# Designing a minibinder for a sulfur carrier protein

A phenylalanine sits on a strand of the molybdopterin synthase sulfur carrier subunit from a Chloroflexota bacterium, in a site it shares with leucines, prolines and a polar loop. That protein was the target for a 63-residue helical minibinder. All structures and outcomes here were computed predictions, untested by experiment.

Target sequence: MSTKIKIPTPLRRHTNGLSTIEIAANENVRDTLCTLTAQYPTIGERLFDSRGQVKSHINIFLNNEDIRFLNGLETNVQDGDTVALLPALAGG

Starting binder: SGKAYKMVEKMSEADRKALFKKLYRMAMAGRRLTDAQFDMLMALQNYMYDNGWTDEEIAAGVQ

Computed backbone of the complex, before any changes:
């Protein structure tokens, strides 16, 4: 049982060059990203600020839908779901 | 996927910029993209980074 995380090019230096990481099943997006960070510690500083919030220059999608329009980091994740990280562009 | 990326490589620069702007704006407006649309969105952005575009240069294309 797993969830896929798609890694954008600028972050792949933190995942050993991998564009997709399979993560063990998690309950929500927050837990999924925490599991990713546990396996690839240096990506954590790119994803989270010192308060544990997702940095504003990263957009997170669950099954092609921006989690800002769902339940944010508390959005439920199911087996087979895909999480994607997309760099947020300054004008947006 | 590598399929979307290969399609992006064959596009003109003008077509890449236009499609990226369209898809990026749809995604940021909260629309749920199809799998094909999302694959293209990611491939377009990754292609620009692979070709040396900075965040600022990419952002200018979606204004």
């Amino acid at each position: 049982m797993s969830t896929k995380i798609k890694i954008p090019t600028p972050l792949r230096r933190h995942t050993n060059g991998l564009s997709t990481i399979e993560i063990a099943a998690n309950e929500n997006v927050r837990d999924t990203l925490c599991t990713l960070t546990a396996q690839y510690p240096t990506i954590g500083e790119r994803l989270f600020d010192s308060r544990g919030q997702v940095k504003s220059h990263i957009n997170i999608f669950l099954n092609n839908e921006d989690i800002r329009f769902l339940n944010g980091l508390e959005t439920n994740v199911q087996d087979g779901d895909t999480v994607a990280l997309l760099p947020a562009l300054a004008g947006g | 996927s590598g399929k979307a990326y290969k399609m992006v490589e064959k596009m003109s620069e003008a077509d890449r910029k236009a499609l990226f702007k369209k898809l990026y704006r749809m995604a940021m407006a909260g629309r749920r993209l199809t799998d094909a649309q999302f694959d293209m969105l990611m491939a377009l952005q990754n292609y620009m980074y692979d070709n040396g575009w900075t965040d600022e240069e990419i952002a200018a294309g979606v204004q």

Initially, binder helix 2 lay against target F61 and L89, and the following loop met target N63 to E65. Helix 3 ran from target N64 past L86 to T9, and helix 4 touched target L89. Each trial changed the best design so far.

Trial 1. The predicted consequence of M28→F/R32→K/F38→V/Q45→L was greatly weakened binding. Binder positions 28 and 38 both left target F61, while 32 and 45 lost hydrogen bonds to the target backbone. Any of these losses could have mattered, and the starting design stayed.

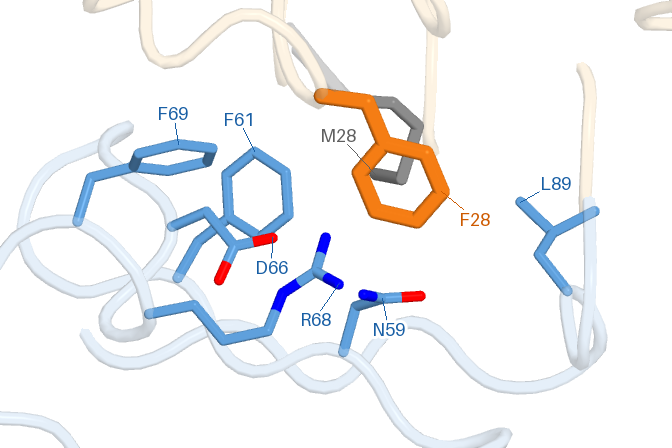
M28→F near target N59, F61 and R68, with the old side chain gray, the new one orange and target residues blue. The close-ups each come from a single predicted structure, whose polar contacts are dashed; a bond that most other predictions lack is treated as absent in the text.

Trial 2. The modelled interaction between the target and the S1→D/Y24→F variant suffered. In helix 2, phenylalanine still touched target L89 but lacked the hydroxyl that had bonded to its backbone, a possible cost in this setting. Binder D1 only grazed target S19.

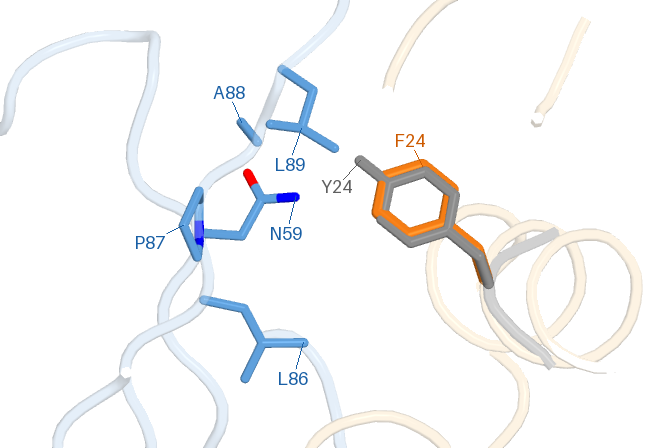
Y24→F beside target L86, A88 and L89.

Trial 3. With L41→F/I58→L introduced, the binder's predicted affinity fell. These positions, in helices 3 and 4, kept their respective target partners, L86 and L89. However, binder M28 came away from target N59 and F61, so the new shapes may have disturbed packing nearby.

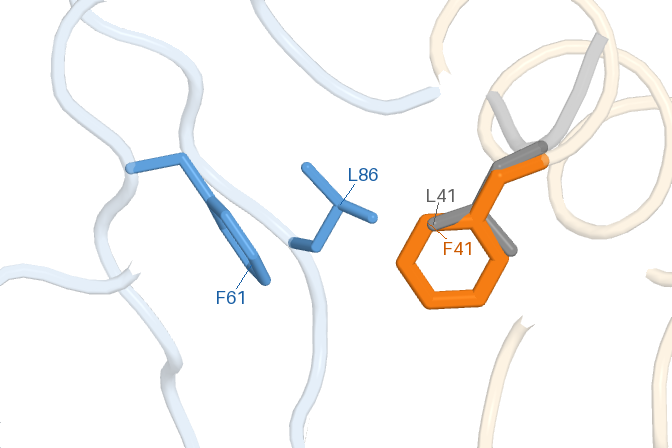
L41→F beside target F61 and L86.

Trial 4. The computed consequence of L33→I/M42→A was much weaker binding. The binder's loop lost its backbone hydrogen bonds from position 33 to target N64. In helix 3, alanine seemed too short to replace methionine against target K6 and L86.

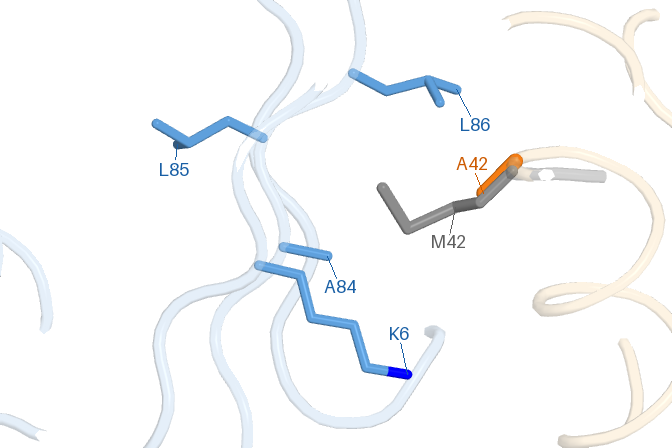
M42→A near target K6 and L86.

Trial 5. The predicted interaction between the target and the R32→P/D55→E variant suffered badly. Binder R32 had bonded to the backbone of target N63 and rested against E65. Proline, rigid and unable to donate a hydrogen bond, did neither. Binder E55 merely brushed target P87 and L89.

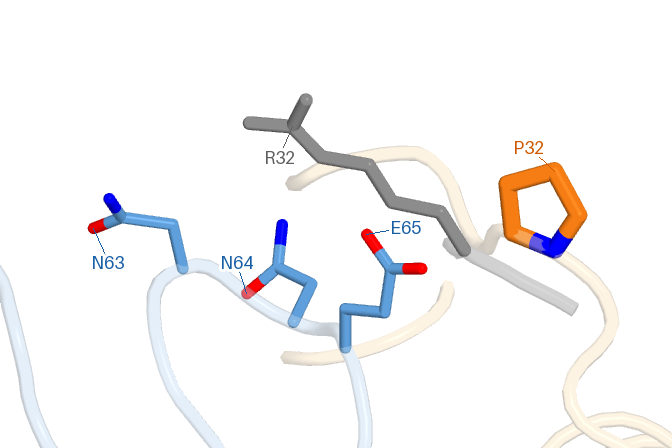
R32→P near target N63, N64 and E65.

Trial 6. With Y24→M/A36→G/D50→E introduced, expected affinity fell sharply. Binder E50 gained a hydrogen bond to target T9, but position 24 lost its bond to target L89, and binder M28 left target N59 and F61. Position 36 had no lasting contact, though glycine might have loosened helix 3.

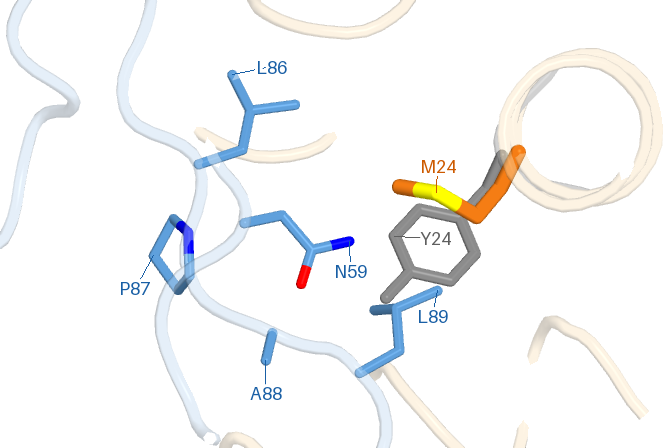
Y24→M near target N59, A88 and L89.

Trial 7. The predicted consequence of F38→M/Q45→F/G61→I was strengthened binding. In helix 3, F45 traded a hydrogen bond for contact with target L86, P87 and L89, a nonpolar patch that plausibly suited a ring. Binder M38 stayed against target F61 and N64, while binder I61 had no regular partner. All three changes were carried forward.

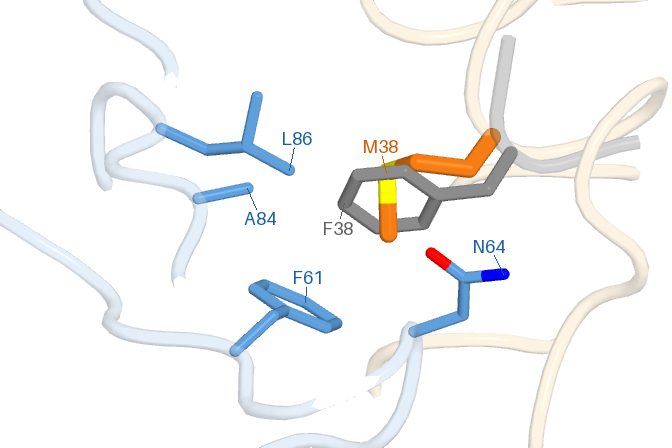
F38→M beside target F61, N64 and A84.

Trial 8. The modelled interaction between the target and the Y24→M/D50→E variant benefited, and both changes were kept. Binder position 24 shifted from target L89 to A88, and the longer acid at 50 hydrogen-bonded to target T9. This pair had also appeared in trial 6, so the reversal presumably reflected keeping binder A36, inheriting the trial 7 changes, or both.

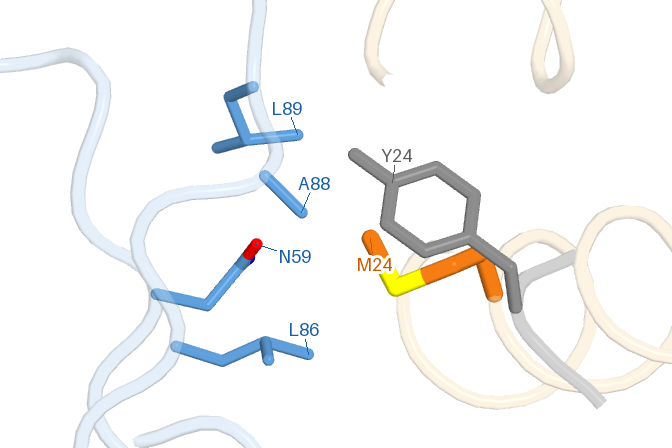
Y24→M near target L86, A88 and L89.

Trial 9. With R32→G/D35→L/F45→L/N46→K introduced, predicted affinity fell steeply. The binder could not be placed reliably, leaving its new contacts unknown. The replaced side chains had hydrogen-bonded to target N63, N64 and T9 and covered the patch around P87.

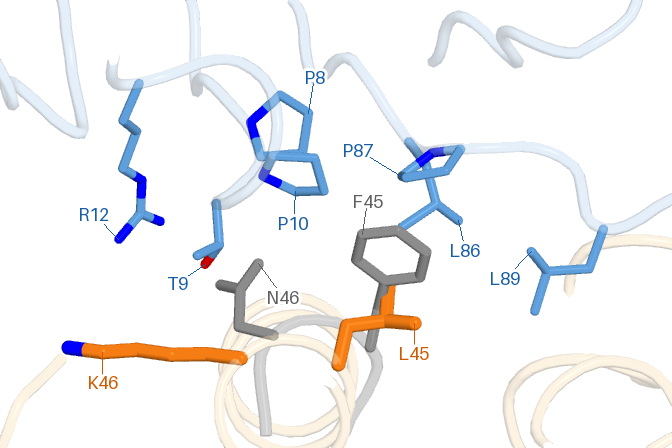
F45→L/N46→K near target T9, P10 and P87.

Trial 10. The computed consequence of L33→K/M42→Y/F45→W was far weaker binding, and no trustworthy arrangement of the complex emerged. Binder M42 and F45 had both touched target P8 and L86. Enlarging them together may have crowded that surface, although the loop change could also have been responsible.

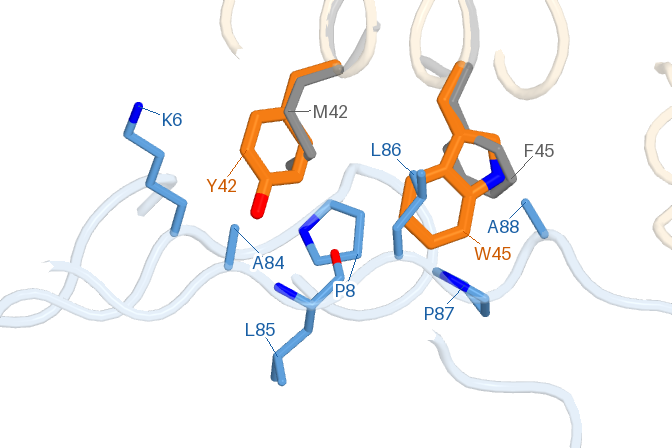
M42→Y/F45→W, overlaid on the earlier design's pose, near target P8, L86 and P87.

Trial 11. The predicted interaction between the target and the A27→L/A29→E variant suffered heavily. In helix 2, position 27 still met target F61 and 29 still skimmed target F69. Other contacts were both gained and lost, offering no clear explanation.

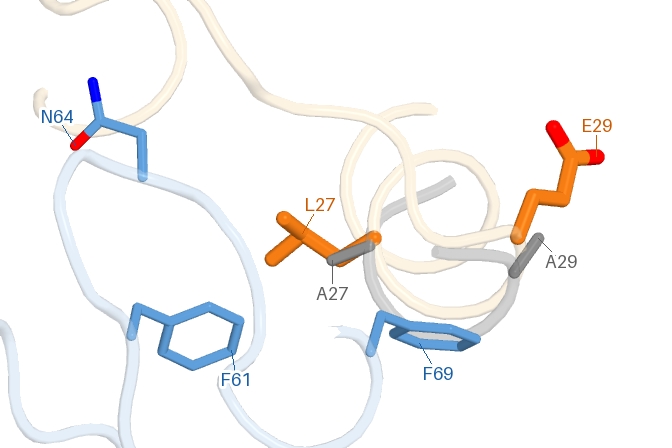
A27→L/A29→E near target F61 and F69.

Trial 12. With M24→F/A29→R/R32→L/M38→N introduced, expected affinity dropped a long way, and the binder's placement became uncertain. Leucine could not reproduce the side-chain bond from binder R32 to target N63, and polar asparagine seemed a poor substitute against target F61. No change was tested alone, however.

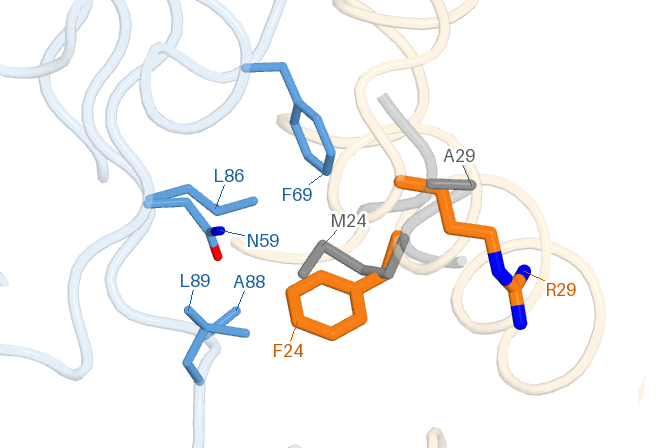
M24→F/A29→R, overlaid on the earlier design's pose, near target N59, F69 and A88.

Trial 13. The modelled consequence of F20→I/M28→W/R32→L was severely weakened binding. The bulky tryptophan in helix 2 met target G92 instead of L89. Binder L32 still lay against target N64 and E65 but made no hydrogen bond to N63, and binder F45 slipped off target P8 and P10.

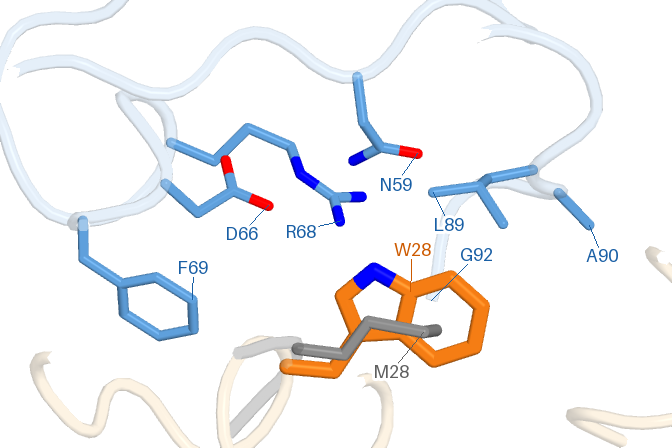
M28→W near target L89 and G92.

Trial 14. The predicted interaction between the target and the D15→A/F20→Y/M24→F/D55→E variant benefited. Binder F24 spread across target N59, L86, A88 and L89. From helix 4, E55 reached target P10 and P87 and formed a salt bridge with R46. Binder A15 and Y20 made little or no contact. F24 and E55 had each appeared in rejected variants, so their value probably depended on the surrounding residues. All four changes were kept.

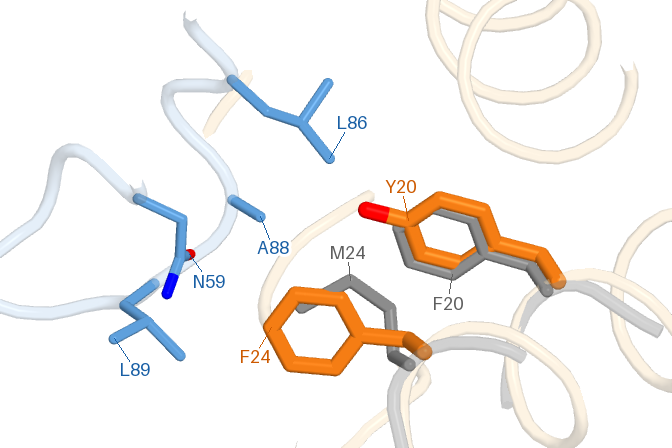
F20→Y/M24→F near target N59, L86, A88 and L89.

Trial 15. With F24→W/G30→V/F45→S/A59→D introduced, computed affinity fell sharply. Small, polar serine hardly reached target L86 and P87, and binder E55 lost its salt bridge. These losses may have outweighed new contacts, including binder W24 against target F61 and a hydrogen bond from binder D59 to target L89.

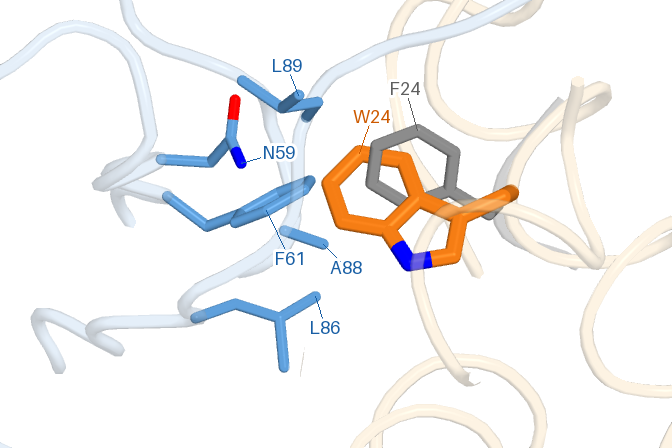
F24→W near target N59, F61 and L86.

Trial 16. The predicted consequence of G30→N/D35→P/M42→E/A59→S was weakened binding. Binder S59 bonded to the backbone of target A88 and A90, and binder E42 took over the salt bridge to target K6 from binder D39. Yet positions 33 and 35 each gave up a hydrogen bond to target N64, perhaps the greater cost.

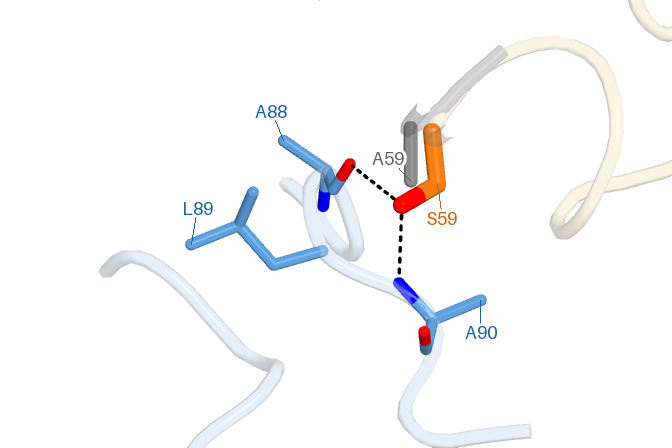
A59→S beside target A88, L89 and A90.

Trial 17. The modelled interaction between the target and the M28→R/L33→F/A59→V variant suffered greatly. Binder position 28 left target F61 and D66 for G92, and position 59 moved from target L89 and A90 to A88. Binder F33 preserved the backbone bonds to target N64, suggesting that the trouble lay in packing.

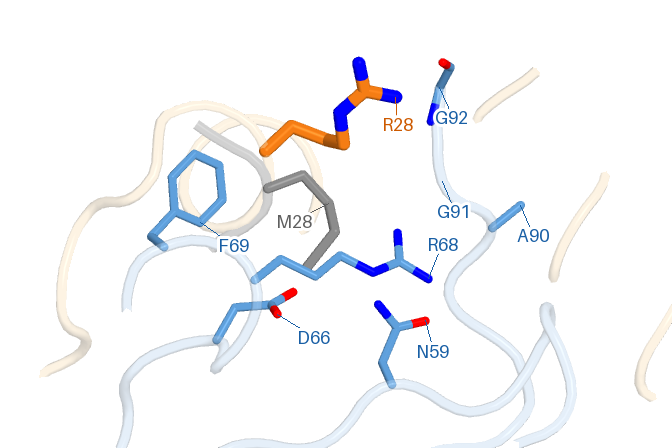
M28→R near target D66, R68 and G92.

The best design overall came from trial 14 and was predicted to bind far better than the start. It carried D15→A/F20→Y/Y24→F/F38→M/Q45→F/D50→E/D55→E/G61→I.

Final binder: SGKAYKMVEKMSEAARKALYKKLFRMAMAGRRLTDAQMDMLMALFNYMYENGWTEEEIAAIVQ

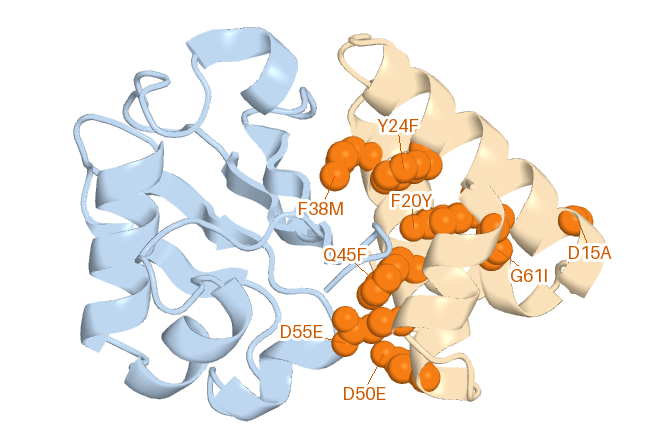
The final complex, with the target pale blue, the binder pale orange and side chains that differ from the start as orange spheres.

For this target, the predictions favored a nonpolar center of well-fitted side chains. Phenylalanines at binder positions 24 and 45 covered the target's L86 to L89 stretch, with the latter also reaching P8 and P10. Binder A27, M28 and M38 gathered around target F61, while binder L41 and M42 met target L86, and a small alanine at 59 fitted against target L89 and A90.

Around that center, they favored polar partners: binder R32, D35 and the backbone of L33 for target N63 and N64, binder N46 and E50 for target T9, and acids at binder positions 39 and 55 for target K6 and R46.

They disfavored variants that replaced binder R32, added bulk at 27 or 28, shrank 42 or 45, or broke hydrogen bonds to target N64. Because every trial combined changes, these preferences applied to combinations, and a substitution rejected in one setting could be worth trying in another.